# A nanobody against the putative mRNA interferase YoeB

The target is the putative mRNA interferase YoeB from Spirosoma.

Target sequence: MRTTRIQPEALEHLSEWATYEPKLLKRIFRILEECCRTPFEGIGKPEALKGDKRGLWSRRITDEHRIVYDVTDSEIIVHALKGHYED

Starting nanobody, numbered sequentially along the chain: QVQLVESGGGSVQAGGSLRLSCAASGYSLSNYVIGWFRQAPGKEREGVAALLAVIDAAYYADSVKGRFTVSLDNAKNTVYLQMNSLKPEDTALYYCAAVPAEYLNLLNEGGYDYWGQGTQVTVSA

Folding the sequences together gives this model.
Amino acid sequence: MRTTRIQPEALEHLSEWATYEPKLLKRIFRILEECCRTPFEGIGKPEALKGDKRGLWSRRITDEHRIVYDVTDSEIIVHALKGHYED
Amino acid sequence: QVQLVESGGGSVQAGGSLRLSCAASGYSLSNYVIGWFRQAPGKEREGVAALLAVIDAAYYADSVKGRFTVSLDNAKNTVYLQMNSLKPEDTALYYCAAVPAEYLNLLNEGGYDYWGQGTQVTVSA
Repeated sequence: MRTTRIQPEALEHLSEWATYEPKLLKRIFRILEECCRTPFEGIGKPEALKGDKRGLWSRRITDEHRIVYDVTDSEIIVHALKGHYED
Repeated sequence: QVQLVESGGGSVQAGGSLRLSCAASGYSLSNYVIGWFRQAPGKEREGVAALLAVIDAAYYADSVKGRFTVSLDNAKNTVYLQMNSLKPEDTALYYCAAVPAEYLNLLNEGGYDYWGQGTQVTVSA
């Protein structure tokens, strides 16, 4: 099972959600926990990103917001928890 | 180096309450993710609760949701696990663990660097 590492920008997004939309934290944590077991399938319509985000994955938090993450052999690396990439 | 010491375990009847403490020395827990884990005899250790101290957010295993609450007292550098409505199946050796906040390893024990020695909780029917 992979471990999770969160980048500074994504940690700022978590802090923002904790302050302004705390109900989303439970969904975000559930998705991240699932990513460690099944990084490419599950909650939030996992999708491989394209273009300049090629190599990264996304999962839906809401219609407006995504979890953007990288998958290595040992880690899930979380790059963003706010906004979404339209490409 | 973080050193963690658990306390507050004991025996209680079903329906009762206990508060576990995890006191840290070395580094402030405010920059850590703090997890509570438990191991019943003959079972694998499992995650119970996690506190992301930097944003004051918590995550709980389904088996304890609504019954357990995790919190931090920054002045005492101590994390608490308040356990209410205890059941016999909550009987276990309880551990606290810590990892720097960038390693967001909620209930995944493999992601924690520092561990306490454990405190026993026994819930009788």

All structures and outcomes here come from computation and interface scoring, and none from experiment.

## CDR2 and the target's Phe29

The first mutant carries A57G in CDR2 and scores about level with the starting design. The methyl group of the binder's Ala57 rests on Phe29, in a target helix, whereas glycine hardly reaches that ring. The binder's Leu52 also leaves Phe29, and its Tyr59 loses a hydrogen bond to the target's Glu33. In exchange, the binder's Ile55 meets the target's Leu25 and its Asn105 packs against the target's Thr4. These shifts may cancel out, and the starting design remains the parent sequence.

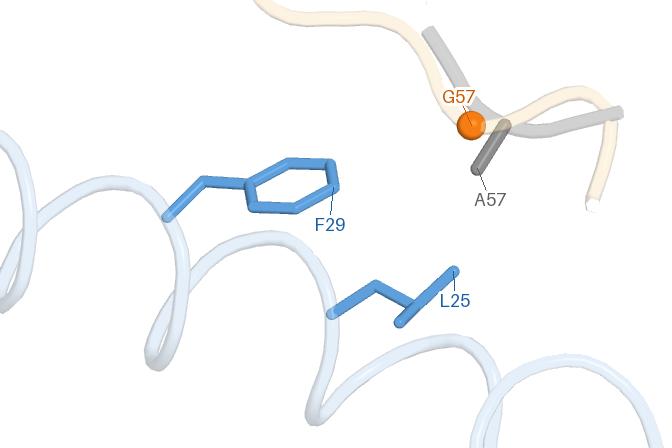
The A57G swap near the target's Leu25 and Phe29, with the old side chain in gray, the new one in orange and target residues in blue. Here and below, any dashes link polar atoms that lie close in one sampled model; the discussion ignores those that don't recur across predictions.

The next mutant pairs V33T in CDR1 with L52F in CDR2, and it is superior by the score. Binder position 33 has no stable contact with the target as either valine or threonine. At position 52, both leucine and phenylalanine lie against the target's Phe29, but the aromatic ring offers a broader nonpolar face. The binder's Leu106 also gains contact with the target's Glu33, while its Ile55 slips off the target's Ala18. Ring-to-ring packing is a plausible explanation, though neither swap is tested alone. Both are carried into the new parent sequence.

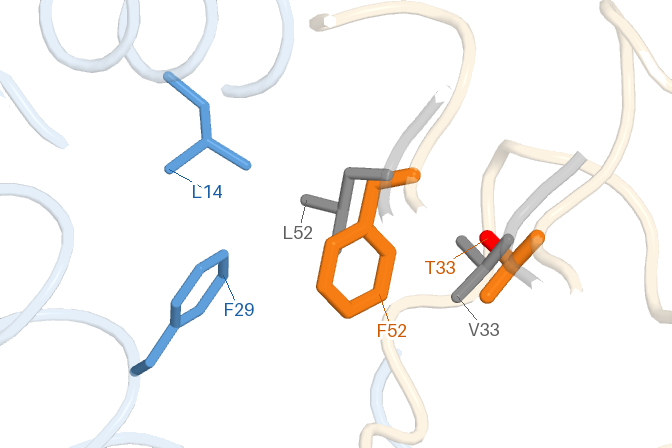
The mutant with L52F and V33T, shown with the target's Leu14 and Phe29.

## CDR3 along the target's first strand and neighboring helix

With N105P, the score is essentially unchanged. The binder's Asn105 packs on the target's Thr3 and forms a hydrogen bond to the backbone of Thr4, both in the first strand. Proline has no hydrogen bond donor and only grazes these threonines, while the binder's Ala57 gains contact with the target's Phe29. The asparagine's hydrogen bond therefore seems dispensable here, perhaps because a rigid proline steadies the loop. The parent sequence keeps Asn105.

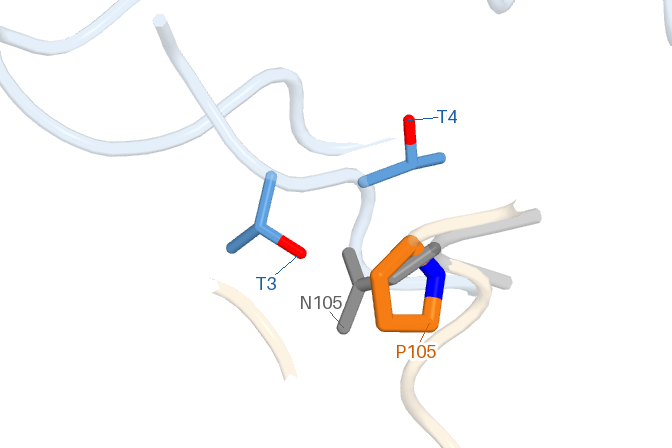
The N105P swap beside the target's Thr3 and Thr4.

The mutant with L106F scores above the parent sequence and replaces it. The binder's Leu106 touches the target's Phe29 and Glu33, and phenylalanine keeps both while reaching Leu32 in the same helix. CDR2 gains contacts too, with Val54 against the target's Leu11, and Ile55 and Ala57 against the target's Phe29. The larger ring probably fills this mostly nonpolar patch more completely. That appears to outweigh the loss of the hydrogen bond between the binder's Tyr59 and the target's Glu33.

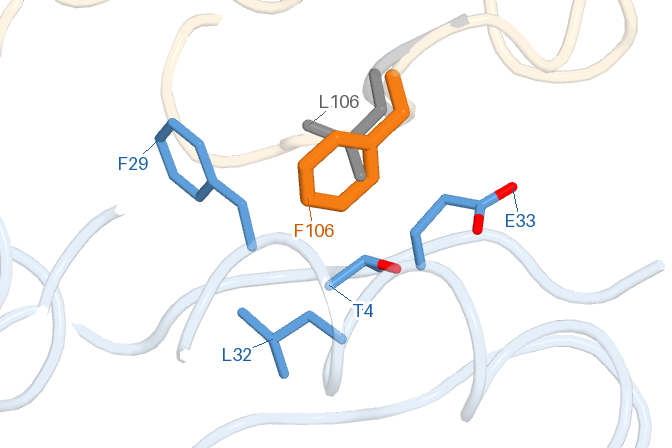
The L106F swap among the target's Thr4, Phe29, Leu32 and Glu33.

Y103V leaves the design far inferior by the score, so it is dropped. The binder's Tyr103 lies against the target's Arg5, an arrangement in which an aromatic face can cover the long, positively charged side chain. Valine is short and only brushes the target's Thr3, Thr4 and Arg5. Although the binder's Leu104 picks up the target's Leu14, its Glu102 stops packing on Arg5 and its Asn105 loses the bond to the Thr4 backbone. The tyrosine may thus help seat this whole stretch of CDR3.

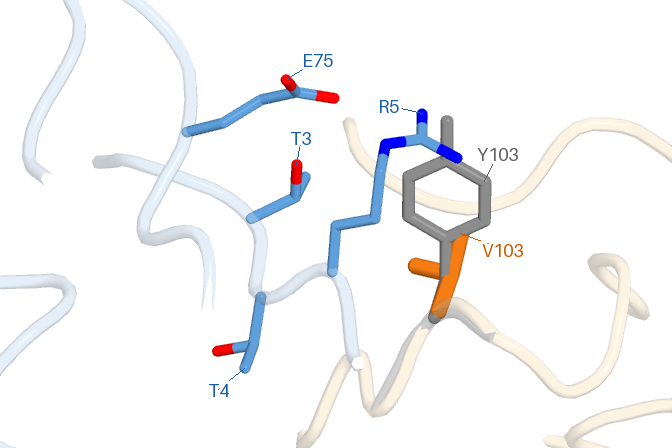
The Y103V swap with the target's Thr3, Thr4, Arg5 and Glu75.

## CDR2 and CDR3 across the helices and strand

Two CDR2 swaps, I55S and Y59H, together score far below the parent sequence and are not kept. The binder's Ile55 spans the target's Leu14, Ser15 and Phe29, whereas the small, polar serine makes only faint contact with Ala18. At binder position 59, histidine forms a hydrogen bond to the target's Glu33 but gives up the tyrosine's packing on Phe29 and Glu33. The binder's Val54 does gain the target's Leu14. Lost nonpolar coverage is the likely cost, but it cannot be divided between the two swaps.

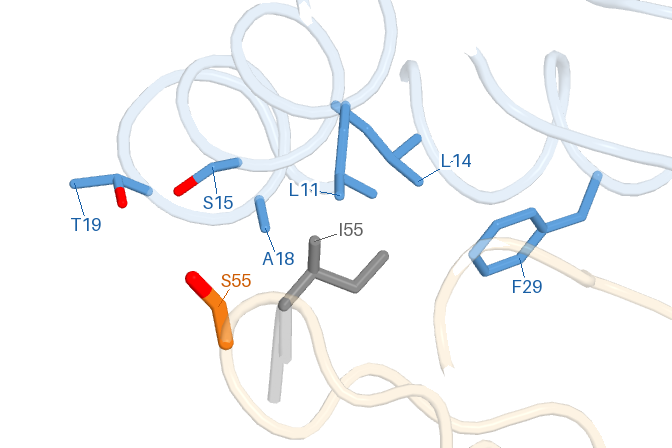
The I55S swap with the target's Leu11, Leu14, Ser15, Ala18, Thr19 and Phe29.

Combining Y59D with N105R gives a mutant that is greatly inferior by the score, and the parent sequence stands. Aspartate at binder position 59 leaves the target's Phe29 and Glu33 and only skims Lys26. Its negative charge may also sit poorly near Glu33. The binder's Ile55 and Ala57 come off Phe29 as well. Arginine at position 105 retains the asparagine's contacts with the target's Thr3 and Thr4, although the binder's neighboring Leu104 trades its backbone-to-backbone bond with Thr4 for a different hydrogen bond and gains the target's Leu14. The contacts point mainly toward position 59, without clearing the arginine.

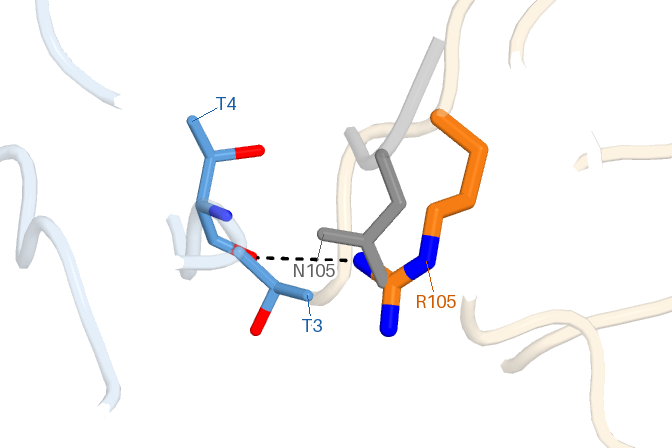
The N105R swap next to the target's Thr3 and Thr4.

The mutant carrying A58Y and Y103R scores a long way below the parent sequence and is set aside. Binder position 58 scarcely meets the target's Phe29 with either side chain. The binder's Arg103 looks well connected, with hydrogen bonds to the target's Thr3 and the backbone of Thr4, a salt bridge to Glu75 and packing on Arg5. However, it also places a positive charge close to that of Arg5. The binder's Val54 and Glu102 lose packing contacts, and its Leu104 again loses the backbone pairing with Thr4 while gaining Leu14. Charge repulsion and a shifted loop may outweigh the new polar bonds, though the tyrosine at 58 could also contribute.

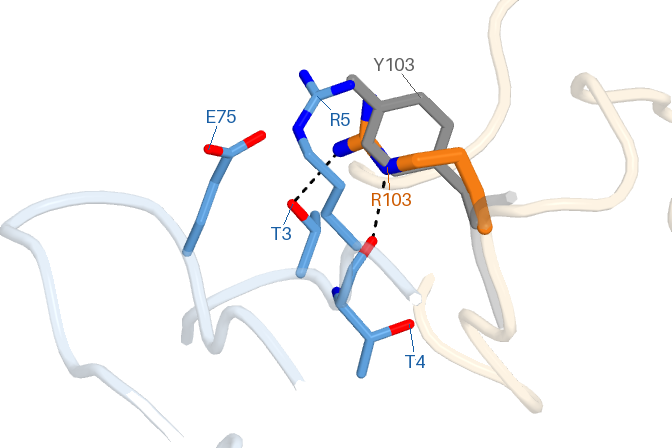
The Y103R swap facing the target's Thr3, Thr4, Arg5 and Glu75.

On its own, Y59N is far inferior by the score, and the binder keeps Tyr59. The tyrosine covers the target's Phe29 and Glu33, while asparagine makes only a glancing contact with Glu33. No other contacts change, which makes this a clean test of the position. The large ring's packing seems to be what matters, a reading that also fits the mutants with histidine and aspartate here.

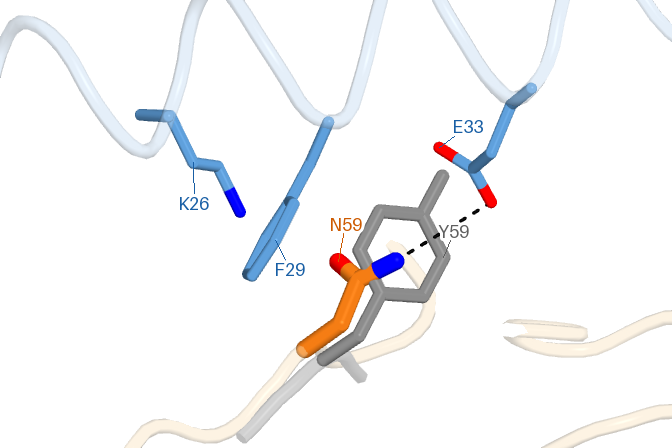
The Y59N swap near the target's Lys26, Phe29 and Glu33.

## CDR3 positions 103 to 106 and their surroundings

L104S scores far below the parent sequence and is discarded. The binder's Leu104 pairs its backbone with that of the target's Thr4 and packs its side chain on Ile6. Serine still makes a backbone hydrogen bond to Thr4, but the backbone-to-backbone pairing and the Ile6 contact are gone. The binder's Glu102 also leaves the target's Arg5, while its Ile55 regains the target's Ala18. A small polar side chain probably leaves the nonpolar space beside Ile6 unfilled.

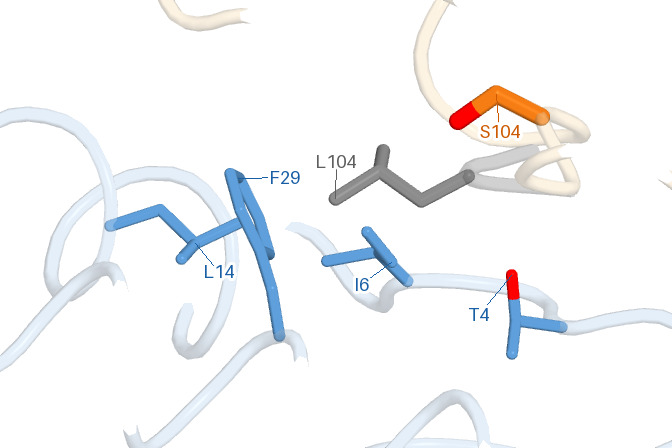
The L104S swap with the target's Thr4, Ile6, Leu14 and Phe29.

At the same position, L104H is also greatly inferior by the score, so leucine stays. The prediction finds no reliable binding arrangement for this mutant, which leaves no new contacts to compare. One possibility is that histidine's polar ring nitrogens are poorly accommodated next to the target's Ile6.

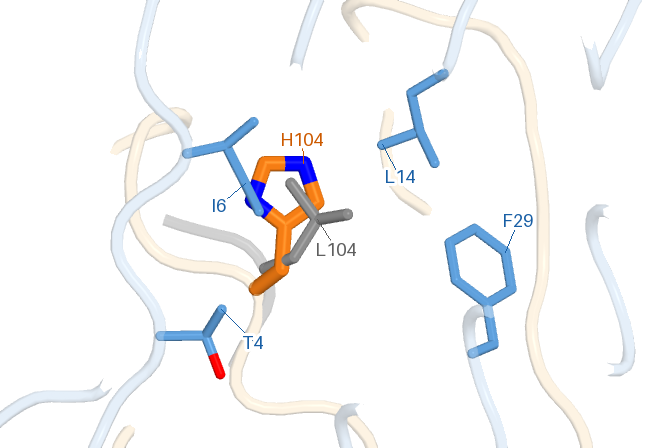
The L104H swap with the target's Thr4, Ile6, Leu14 and Phe29.

Y59R and Y103L together score below the parent sequence, and neither is carried forward. The binder's Arg59 forms a salt bridge with the target's Glu33 in place of the tyrosine's packing on Phe29 and Glu33. Its Leu103 still lies against the target's Arg5, although Glu102 beside it no longer does. The salt bridge and the leucine contact may partly stand in for the two aromatic rings, but their separate effects are unknown.

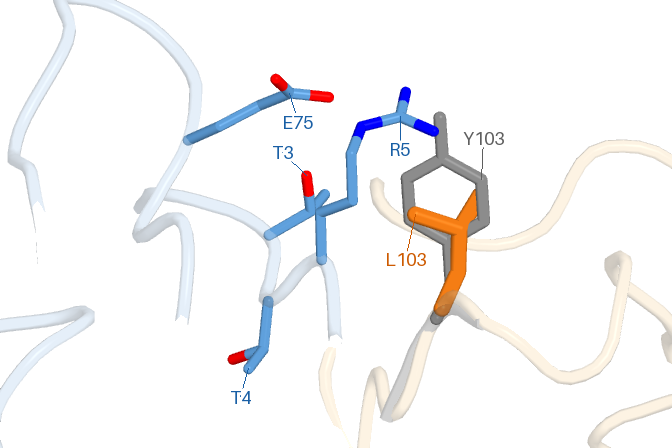
The Y103L swap with the target's Thr3, Thr4, Arg5 and Glu75.

The single swap Y103Q is inferior by the score, and the parent sequence keeps its tyrosine. Glutamine at binder position 103 makes only light contact with the target's Thr3, Thr4 and Arg5. The binder's Glu102 trades packing on Arg5 for a salt bridge, and its Leu104 and Asn105 make new hydrogen bonds to Thr4, while the backbone pairing of Leu104 is lost. As with the arginine mutant, extra polar bonds do not seem to make up for an aromatic ring on Arg5.

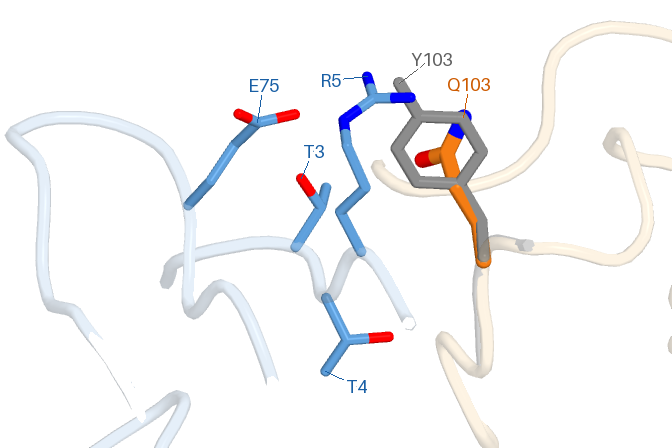
The Y103Q swap with the target's Thr3, Thr4, Arg5 and Glu75.

With N105H, the mutant scores far below the parent sequence and is dropped. Histidine keeps the packing on the target's Thr3 but loses the hydrogen bond to the Thr4 backbone. The binder's Val54 and Glu102 also leave the target's Leu11 and Arg5, respectively. The missing bond is an incomplete explanation, since proline gives it up at no clear cost in an earlier parent sequence. The bulkier ring may disturb the loop, but the contacts do not settle this.

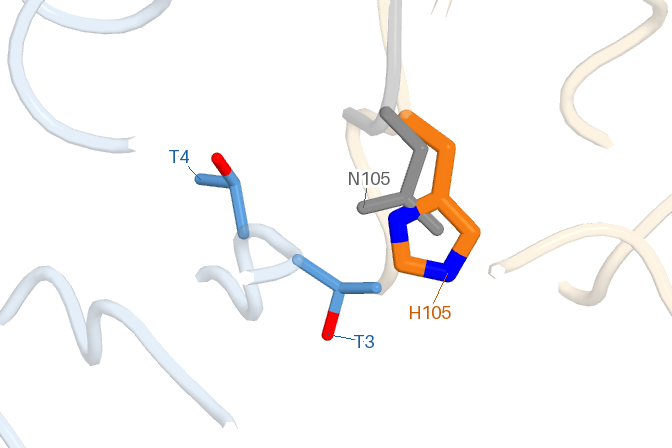
The N105H swap beside the target's Thr3 and Thr4.

L104F is superior by the score and becomes the parent sequence. The binder's Phe104 keeps the backbone pairing with the target's Thr4 and the packing on Ile6, and it extends to the target's Leu11, Leu14 and Phe29. A single side chain now links the first strand to both helices. Taken with the serine and histidine mutants, this suggests a pocket that rewards bulk provided that it is nonpolar.

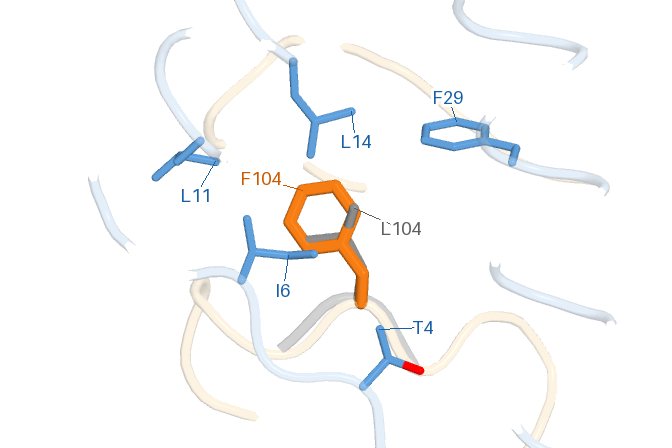
The L104F swap among the target's Thr4, Ile6, Leu11, Leu14 and Phe29.

The mutant with F106K is far inferior by the score and is not adopted. The binder's Phe106 covers the target's Phe29, Leu32 and Glu33, whereas with lysine no dependable placement of the binder is predicted. Lysine could in principle pair with Glu33, but burying its charge against Phe29 and Leu32 is probably costly.

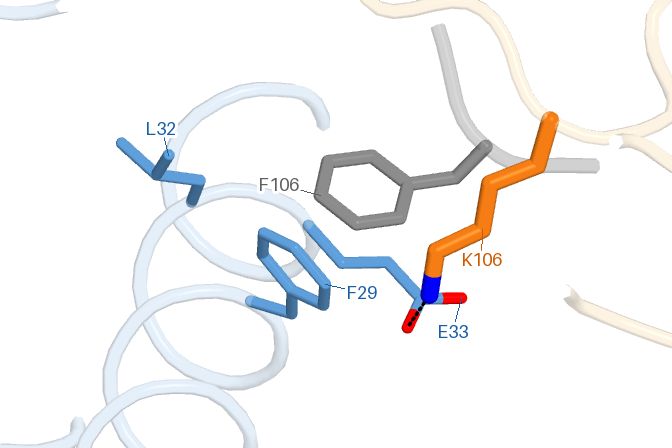
The F106K swap near the target's Phe29, Leu32 and Glu33.

## The whole interface

The best design carries V33T, L52F, L104F and L106F. It scores far above the starting nanobody, and its interface is predicted with confidence.

Final sequence: QVQLVESGGGSVQAGGSLRLSCAASGYSLSNYTIGWFRQAPGKEREGVAALFAVIDAAYYADSVKGRFTVSLDNAKNTVYLQMNSLKPEDTALYYCAAVPAEYFNFLNEGGYDYWGQGTQVTVSA

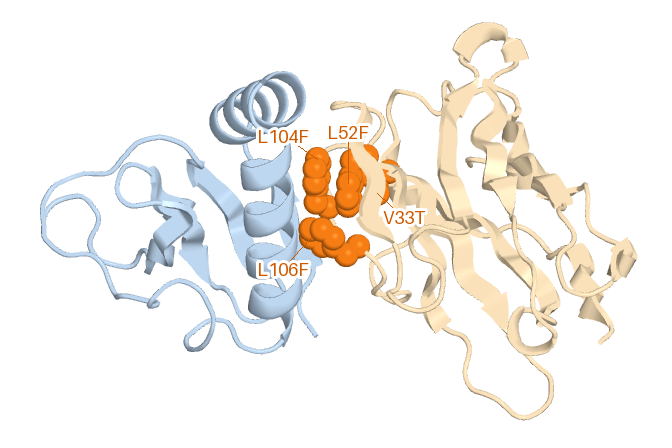
The whole final complex, with the target in pale blue, the binder in pale orange and the side chains that differ from the start as orange spheres.

The predictions favor a binder that surrounds the target's Phe29 with nonpolar side chains. In CDR3, phenylalanine is preferred at 104, where it fills the space among the target's Ile6, Leu11, Leu14 and Phe29, and at 106, where it reaches the target's Leu32. In CDR2, the favored design has Tyr59 over the target's Phe29 and Glu33, supported by Phe52 and Ile55, although those two are only ever changed alongside another swap. Along the target's first strand, the predictions favor an aromatic ring at binder position 103 against Arg5, with backbone pairing from the binder's Glu102 to Ile6 and from its Phe104 to Thr4.

Binder position 57 tolerates glycine, and position 105 accepts asparagine or proline but not histidine. The swaps to avoid put small, polar or charged side chains in place of the packing residues at 59, 103, 104 and 106. In these predictions, no mutant that trades such packing for a new hydrogen bond or salt bridge comes out ahead.